Improving a nanobody against an anti-sigma factor antagonist, one step at a time

The surface covered by this binder mixes several kinds of chemistry. Part is acidic, part is polar with exposed hydroxyl and amide groups, and part is greasy, with a basic residue at one border. The target is an anti-sigma factor antagonist from Nocardia, and the sequence shown may be one domain of it. Proteins of this family help bacteria control sigma factors by switching binding partners.

Target sequence: MGYEGHSGCTADVIAVGGFVVVAAAGEVDSHTAPRLDAAVQQAVTRQPEQLIVDLSAVEFFDSSGMNVLVRALRQAGRVLVVAARPVRRVVEVTGLSTVFTLFDDIDAAVADAATHTNG

The binder is a nanobody, a single antibody domain that makes most of its contacts through three loops, CDR1, CDR2 and CDR3. Residues in both proteins are numbered sequentially along the chains shown.

Starting nanobody: EVQLVESGGGVVQPGGSLRLSCAASGSISSNNLMAWYRQAPGKQRELVALILVGSNPYSADSVKGRFTISRVNAKDTVYLQMNSLRPEDTALYYCYMLQSVRKVLYDYWGQGTLVTVSS

Backbone model:
């Protein structure tokens, strides 16, 4: 698998269940985090009340990735994060699980987003 | 290996200010997150503020507008400027670092510095 500057991390803006989703895969470190940030910035141009960031396919995640999520908190109403162990570990040890809502899979995040929407 | 040493705690009256310092030493990577946490008697440790290299600081809602984390560009020292202090800010304040080295995450805690806000 290619780990070029942009190929070490893939990040795309998609729609799932009517919600804006940033779906990422690979490794998020200081070299690749700008790719994730670019996708998040594209997603937040829509000023979403809820932003889902699907990091379930992310295999490594560090403080650079956390910076992207913290920046997203300033730009969206709620940030819902789909996380496997690499991402969950960082969110939990930093104590930021109290400000991000963590989910095991995209379906759970979408279901939660639907129950918190008034329209 | 990293060691974190906090200083600057003390007793202050409500409305006063304090500046906490955290000096980091050892094998510090260029890609790290530093933070301040606090723990009041009988309560769980909670995030106060965090900062990444090259990033804007984040402060928890409970202290937003009153406390600001800052970082010297050399990455060796972070500060917590605490203004408009209230009795509920009384706590043991801990410095924290999360960093990656060769894609392995390490975290470190200081011993804490006590802040007491009382009239």
């Amino acid at each position: 698998m290619g780990y070029e500057g942009h190929s070490g991390c893939t990040a795309d803006v998609i729609a799932v269940g009517g919600f804006v989703v940033v779906a990422a895969a690979g490794e998020v470190d200081s070299h690749t985090a700008p790719r994730l940030d670019a996708a998040v910035q594209q997603a937040v141009t829509r000023q979403p009340e809820q932003l889902i960031v699907d990091l379930s396919a992310v295999e490594f995640f560090d403080s650079s990735g956390m910076n992207v999520l913290v920046r997203a908190l300033r730009q969206a109403g709620r940030v819902l994060v789909v996380a496997a162990r690499p991402v969950r570990r960082v969110v939990e040890v930093t104590g930021l699980s109290t400000v991000f809502t963590l989910f095991d899979d995209i379906d759970a995040a979408v279901a939660d987003a639907a129950t918190h929407t008034n329209g | 290996e990293v060691q974190l040493v906090e200083s600057g705690g003390g007793v202050v009256q409500p409305g006063g200010s304090l500046r906490l310092s955290c000096a980091a030493s050892g094998s510090i990577s260029s890609n790290n997150l530093m933070a301040w946490y606090r723990q009041a008697p009988g309560k769980q440790r909670e995030l106060v503020a965090l900062i990444l290299v090259g990033s804007n600081p984040y402060s928890a809602d409970s202290v937003k507008g009153r406390f600001t984390i800052s970082r010297v560009n050399a990455k060796d020292t972070v500060y917590l400027q605490m203004n408009s202090l209230r009795p509920e800010d009384t706590a043991l304040y801990y410095c924290y670092m999360l960093q990656s080295v060769r894609k392995v995450l390490y975290d470190y805690w200081g011993q804490g510095t006590l802040v007491t806000v009382s009239s």

In the starting model, CDR1 lay over the target's S30, D62, S63 and S64, with N31 hydrogen-bonding to the last three. CDR2 covered the target's N67, V70, R74 and L96. CDR3 reached the target's E27, F60, D62 and V90, and its K103 formed a salt bridge with E27. The framework residues Y37 and L47 added contacts with the target's T94 and L96.

Every verdict on binding below is a prediction resting on how a modelled interface was rated; the structures are computed too, and nothing was measured. Each step changed one or two residues of the best design so far, called the reference. The substitution comes first, so the reader can pause and guess the result.

1. The first substitution was L105V, in CDR3. In the reference, the binder's L105 packed against the target's F60 and D62. The change was predicted to be tolerated, with affinity about the same, and the reference stayed as it was. V105 kept both contacts and also met the target's V90. Valine is smaller than leucine but still greasy, which probably explains why so little changed.

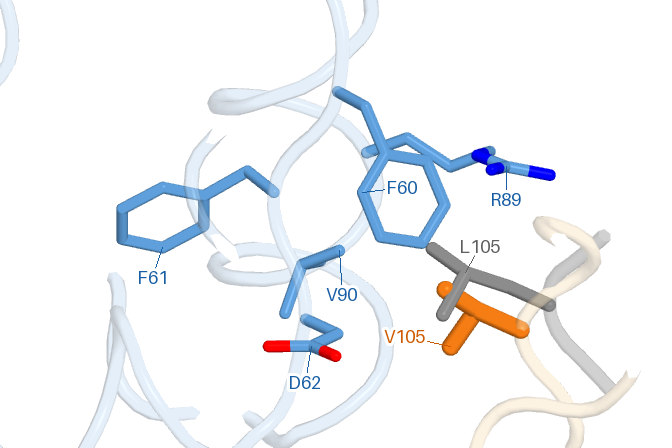
Close-up of L105V, with the old side chain in gray, the new one in orange and the target's F60, F61, D62, R89 and V90 in blue. Each close-up shows one of several predicted models, with close polar atoms joined by dashes; a bond that most other predictions lack is treated as absent in the text.

2. This step paired N32L in CDR1 with K103V in CDR3. The binder's N32 made only slight contact with the target's S63, while K103 formed the salt bridge with E27 and packed on F60. The modelled interaction got weaker, and the reference was kept. The model gave no dependable placement for the new residues, so their contacts cannot be described. Valine has no charge to offer E27, a likely cost, but the pair does not show how much N32L contributed.

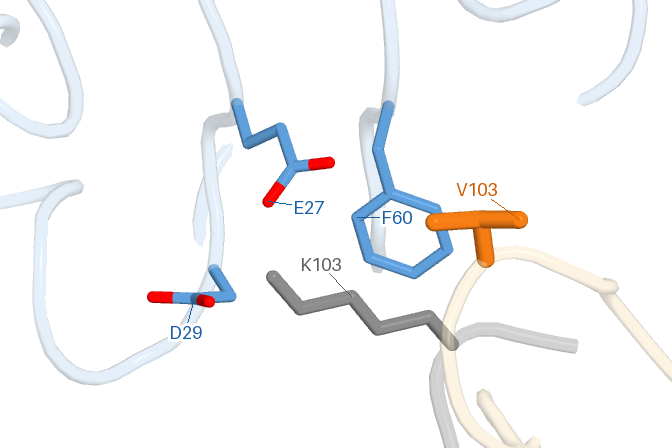
Close-up of K103V, the variant laid onto the earlier design's pose, with the target's E27, D29 and F60.

3. Next came N32H on its own. The starting N32, in CDR1, had just a light touch on the target's S63. Expected affinity was essentially unchanged, and the reference did not move. H32 touched S63 just as lightly, though the neighboring L33 of the binder lost its packing on that same serine. A side chain with so little contact probably had little to lose.

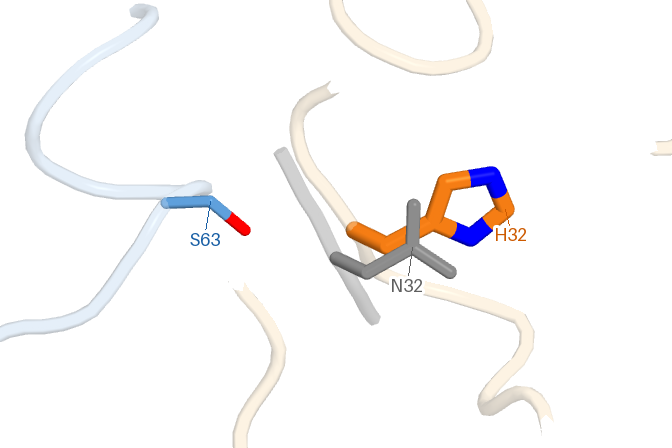
Close-up of N32H with the target's S63.

4. Two substitutions were made together: N31Y in CDR1 and Y58K in CDR2. The binder's N31 packed on the target's S30 and hydrogen-bonded to D62, S63 and S64; its Y58 packed on V70. The pair was predicted to be damaging, and the reference remained in place. Neither new residue could be placed reliably in the model. Tyrosine is much bulkier than asparagine and may not have been able to replace its hydrogen bonds, but the step cannot separate this from the effect of Y58K.

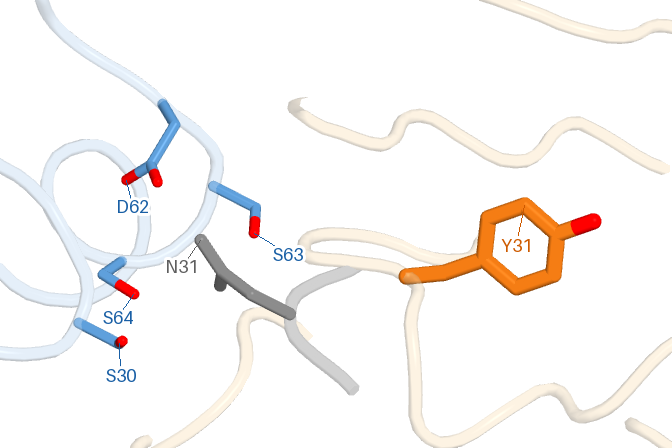
Close-up of N31Y, the variant laid onto the earlier design's pose, with the target's S30, D62, S63 and S64.

5. The substitution here was P57S, in CDR2. The backbone of the binder's P57 hydrogen-bonded to the target's R74. The modelled interaction got much stronger, and the design with S57 became the new reference. S57 made the same backbone bond to R74, so the direct contact does not explain the gain. Elsewhere, the backbone of N32 now bonded to the target's S63, L33 moved from S63 to T94, and L52 added M66. Against that, S55 lost its bond to N67 and S100 its bond to D62. Proline is unusually rigid, and removing it may have let the loop settle better.

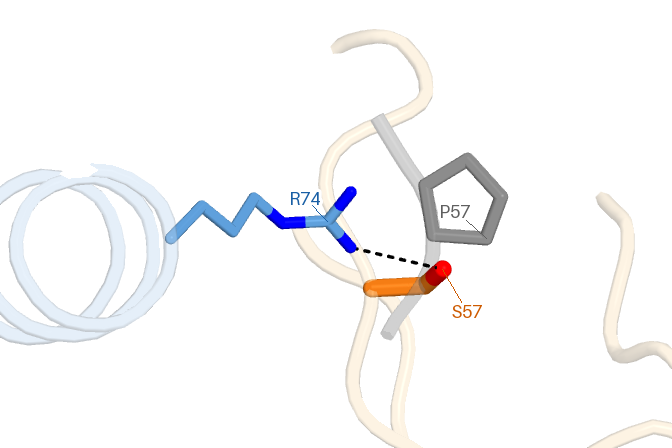
Close-up of P57S with the target's R74.

6. With S57 in place, G54N was tried, also in CDR2. The binder's G54 had no steady contact with the target. The change was predicted to be advantageous, by a plain margin, and N54 joined the reference. The new side chain hydrogen-bonded to the target's N67, and L33 gained contacts with S63 and M66. Some packing went the other way: L52 lost M66 and V70, and L105 lost R89. Glycine has no side chain to offer, whereas asparagine's amide suits a polar partner such as N67, which is a plausible source of the gain.

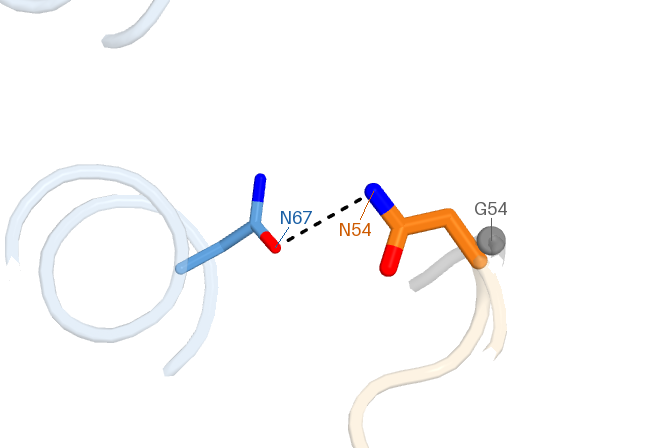
Close-up of G54N with the target's N67.

7. Both CDR1 asparagines were then made acidic, as N31D and N32D. In the reference, the side chain of N31 hydrogen-bonded to the target's D62, S63 and S64, and the backbone of N32 bonded to S63. The double change was expected to reduce affinity, so the reference stood. D31 kept only a backbone bond to S63, and D32 merely grazed that residue. L33 lost M66 and T94, N54 lost its bond to N67, and L52 regained V70. Negative charge near the target's acidic D62 was probably unwelcome, though the two substitutions were not tested apart.

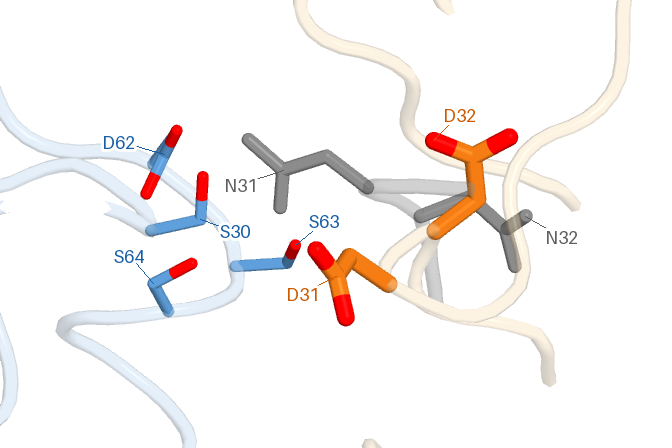
Close-up of N31D and N32D with the target's S30, D62, S63 and S64.

8. This step joined K103G and L105N, both in CDR3. The binder's K103 now made salt bridges with the target's E27 and D29 and packed on E27 and F60; L105 packed on F60 and D62. The modelled interaction weakened, and the reference was unchanged. G103 had only a faint contact with F60. N105 still packed on F60 and D62, and its side chain hydrogen-bonded to the backbone of F61. That new bond evidently did not make up the difference, and the loss of the lysine's charge is the likelier cost, although this pair alone cannot prove it.

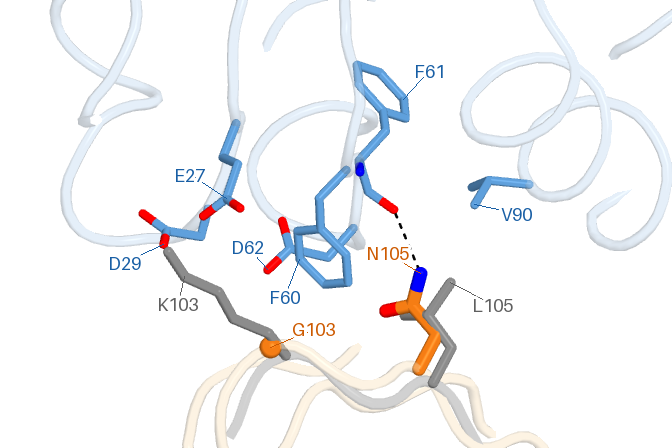
Close-up of K103G and L105N with the target's E27, D29, F60, F61, D62 and V90.

9. S100T was a small change in CDR3, adding one methyl group. The binder's S100 packed on the target's D62. The prediction was for no real change, and S100 stayed in the reference. T100 packed on F60 as well as D62 and hydrogen-bonded to D62, while L105 lost its packing on F60. Threonine keeps serine's hydroxyl, so a mild result is reasonable, with the gains and the loss perhaps offsetting each other.

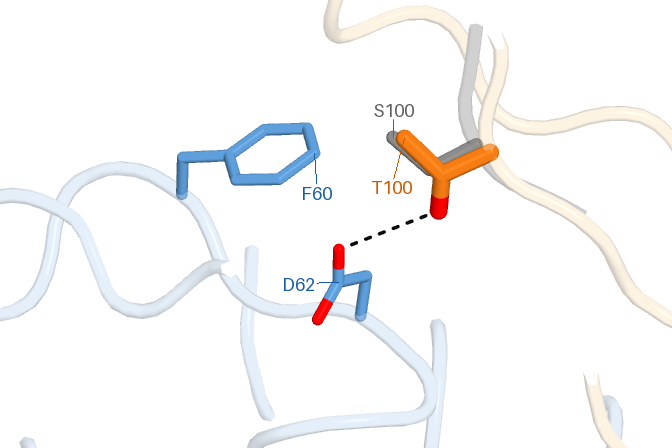
Close-up of S100T with the target's F60 and D62.

10. Two CDR3 substitutions came together, L98F and D107Q. The binder's L98 touched the target's V90 and T94 only lightly, and D107 had no steady contact. The pair was expected to enhance affinity, a plain improvement, and both changes entered the reference. F98 packed on D62, V90, V93 and T94, and Q107 packed on V93. The side chain of Y96 also gained a hydrogen bond to the backbone of V93. The larger aromatic ring probably suits this greasy patch, but the step does not divide the credit between F98 and Q107.

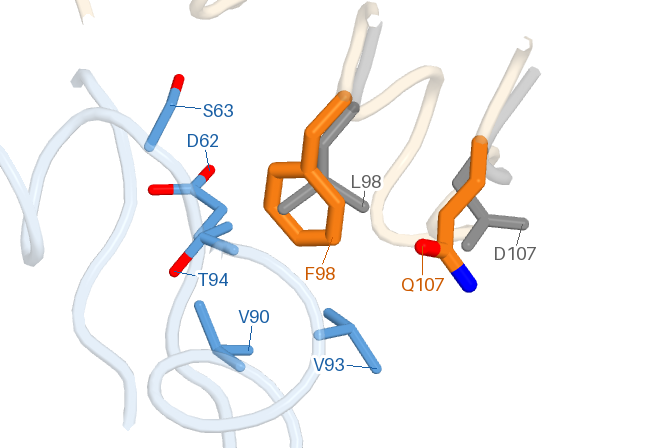
Close-up of L98F and D107Q with the target's D62, S63, V90, V93 and T94.

11. N31Y was now combined with Y58S. In the updated reference, the binder's N31 hydrogen-bonded to the target's D62, S63 and S64 through its side chain, and to S63 through its backbone as well. Y58, in CDR2, packed on L96 and V99. The pair was predicted to be severely damaging, and the reference held. Again, the model offered no trustworthy placement for either new residue. Serine is too small to replace tyrosine's broad greasy surface, and Y31 may have cost the polar bonds; the two effects remain tangled.

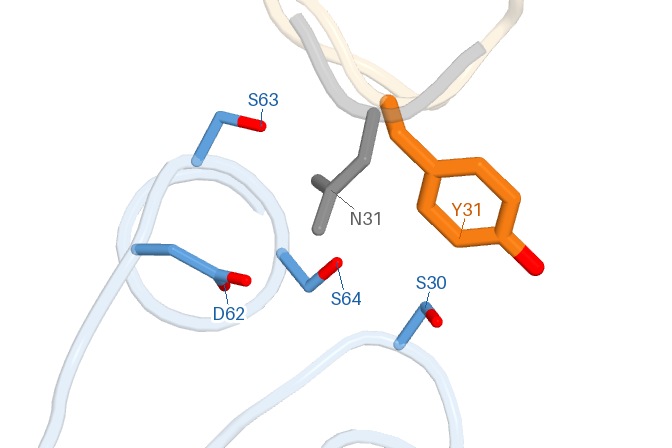
Close-up of N31Y, the variant laid onto the earlier design's pose, with the target's S30, D62, S63 and S64.

12. Position 100 in CDR3 was revisited with S100H. The binder's S100 packed on the target's D62. Modelled affinity came out level with the reference, which was not replaced. H100 packed on F60 and D62, but the backbone bonds from N31 and N32 to S63 disappeared, as did the bond from Y37's side chain to the backbone of G95. The added contact of the histidine ring with F60 may have balanced those losses.

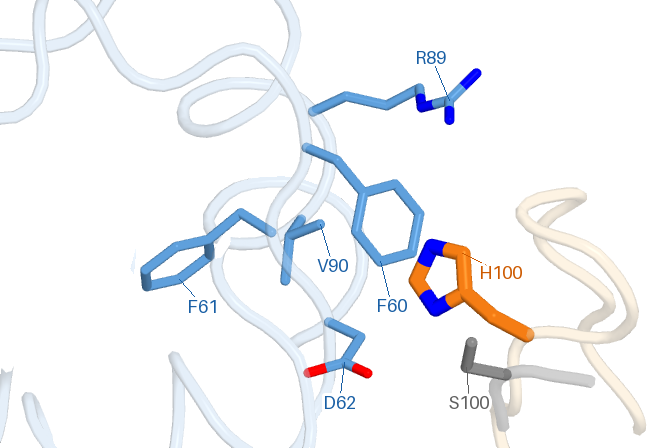
Close-up of S100H with the target's F60, F61, D62, R89 and V90.

13. Two CDR2 residues changed here, N56S and Y58E. The side chain of the binder's N56 hydrogen-bonded to the target's N67, including its backbone, and to R74, and it packed on V70. Y58 packed on L96 and V99. The modelled interaction became far weaker, and the reference was retained. S56 only brushed N67, V70 and R74, and E58 packed on L73 and L96. Y37 lost its bond to G95 and L47 its packing on L96, while N31 gained a bond to the backbone of S64 and L52 gained M66. The shorter serine probably could not keep N56's bonds, and a charged glutamate is a poor match for leucines, but the shares are unknown.

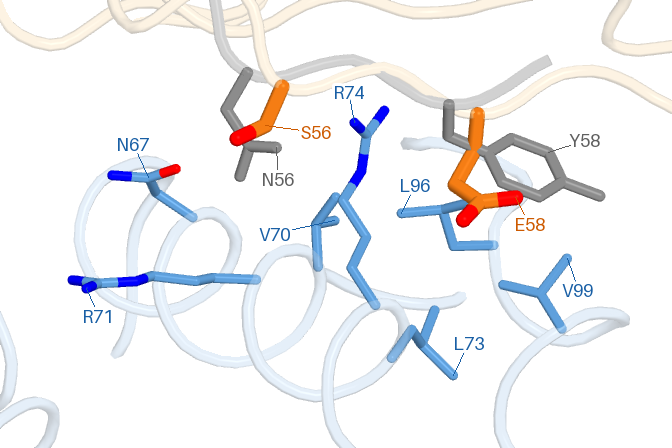
Close-up of N56S and Y58E with the target's N67, V70, R71, L73, R74, L96 and V99.

14. F98P tested the CDR3 phenylalanine alone. The binder's F98 packed on the target's D62, V90, V93 and T94. This substitution was predicted to be highly damaging, and F98 was kept. P98 reached only T94. N32 lost its backbone bond to S63, L52 its packing on S63, and S100 its packing on D62, though L105 gained V93. Proline is smaller and has no aromatic ring, which likely left the greasy patch poorly covered.

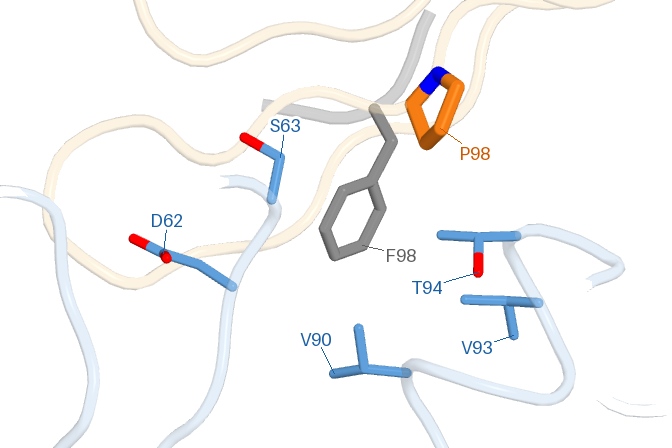
Close-up of F98P with the target's D62, S63, V90, V93 and T94.

15. S57W put a large aromatic side chain into CDR2. The binder's S57 used its backbone to hydrogen-bond to the target's R74. The change was expected to leave affinity about where it was, and S57 remained in the reference. W57 kept the same backbone bond and showed no new contact. Because that bond does not depend on the side chain, the swap probably mattered little.

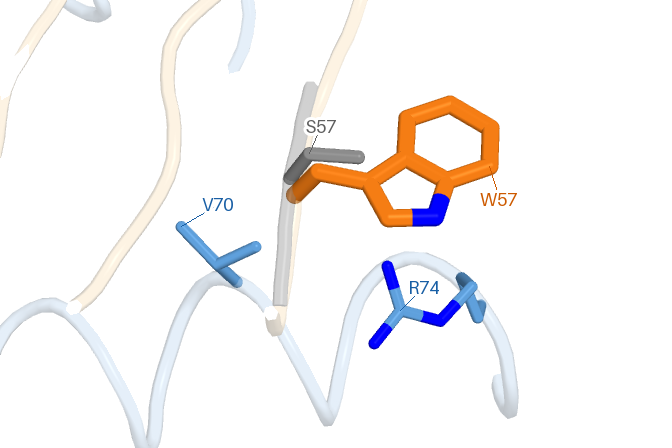
Close-up of S57W with the target's V70 and R74.

16. K103G returned, this time without a partner. The binder's K103, in CDR3, formed salt bridges with the target's E27 and D29 and packed on E27 and F60. The modelled interaction got weaker, and the lysine stayed. G103 made only slight contact with F60. Glycine has neither charge nor side chain, so losing the attraction to the two acids is the likely reason. Here the lysine's removal was enough to do harm by itself.

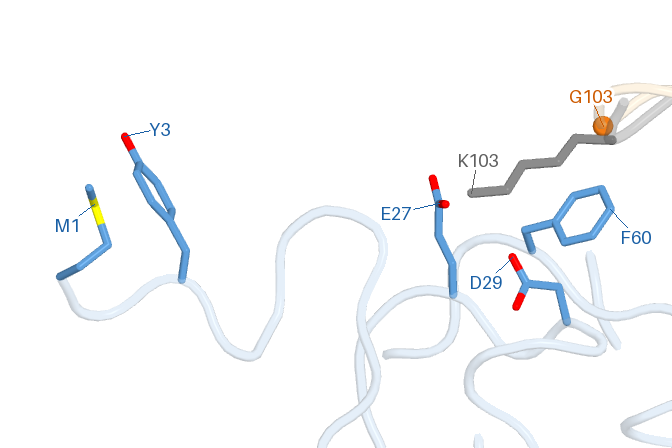
Close-up of K103G with the target's M1, Y3, E27, D29 and F60.

17. The next substitution was Y96L, in CDR3. The side chain of the binder's Y96 hydrogen-bonded to the backbone of the target's V93. The change was predicted to be damaging, and the reference was left alone. L96 of the binder had no steady contact with the target. Leucine cannot form a side-chain hydrogen bond, so the loss of that bond is a reasonable explanation.

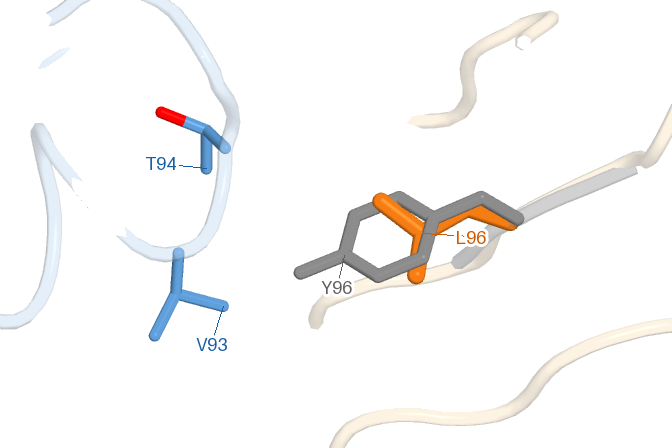
Close-up of Y96L with the target's V93 and T94.

18. S57K placed a positive charge at the CDR2 position whose backbone bonded to the target's R74. The substitution was predicted to be tolerated, neither helping nor hurting noticeably, and the reference kept S57. K57 made the same backbone bond. Its charge, though like that of R74, brought no evident penalty, perhaps because the side chain took no part in the modelled contact.

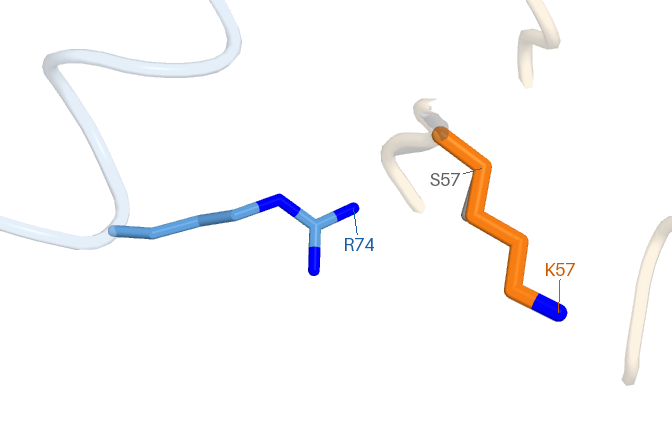
Close-up of S57K with the target's R74.

The best design overall was therefore the reference reached with L98F and D107Q, which also carried P57S and G54N. Its modelled interaction was far stronger than that of the starting nanobody.

Final nanobody: EVQLVESGGGVVQPGGSLRLSCAASGSISSNNLMAWYRQAPGKQRELVALILVNSNSYSADSVKGRFTISRVNAKDTVYLQMNSLRPEDTALYYCYMFQSVRKVLYQYWGQGTLVTVSS

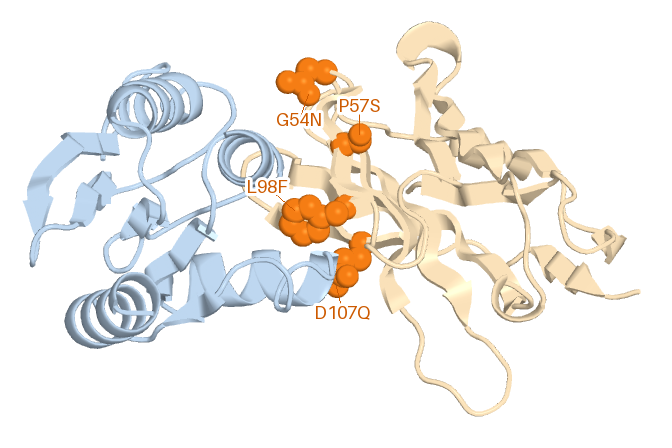
The whole final complex, with the target in pale blue, the binder in pale orange and the side chains that differ from the start shown as orange spheres.

What this target wants from a binder, as far as the predictions go, can be read patch by patch. Facing the target's acidic E27 and D29, they favored a positive side chain: K103 was the clearest case, since glycine alone weakened the design. Near D62, S63 and S64, they favored the neutral, hydrogen-bonding N31. Acidic or bulky aromatic replacements there did badly, though always alongside a second change. Position 32 accepted histidine, and position 100 accepted threonine or histidine.

Over N67 and R74, asparagines at 54 and 56 suited the polar surface, although N56 was only tested together with Y58. At 57, serine, tryptophan and lysine fared alike, and all were better than the original proline, so avoiding proline appeared to matter more than the choice of side chain. Y58 lay on the greasy L96 and V99. Lysine, serine and glutamate there all came with losses, but never as lone changes.

Against V90, V93 and T94, the predictions favored a large aromatic side chain at 98 and strongly disfavored proline. Y96 was worth keeping for its bond to V93's backbone. Q107 arrived with F98, so its own value is unsettled. At 105, valine was as acceptable as leucine, while asparagine was seen only beside the harmful K103G. The binder's L33, Y37, L47, L50 and L52 also lined the interface but were never varied, so their importance is inferred from contacts alone.

In short, the predictions favored positive charge by the acids, amides by the polar residues and aromatic bulk on the greasy patch, and they advised against adding acid near D62 or giving up the lysine.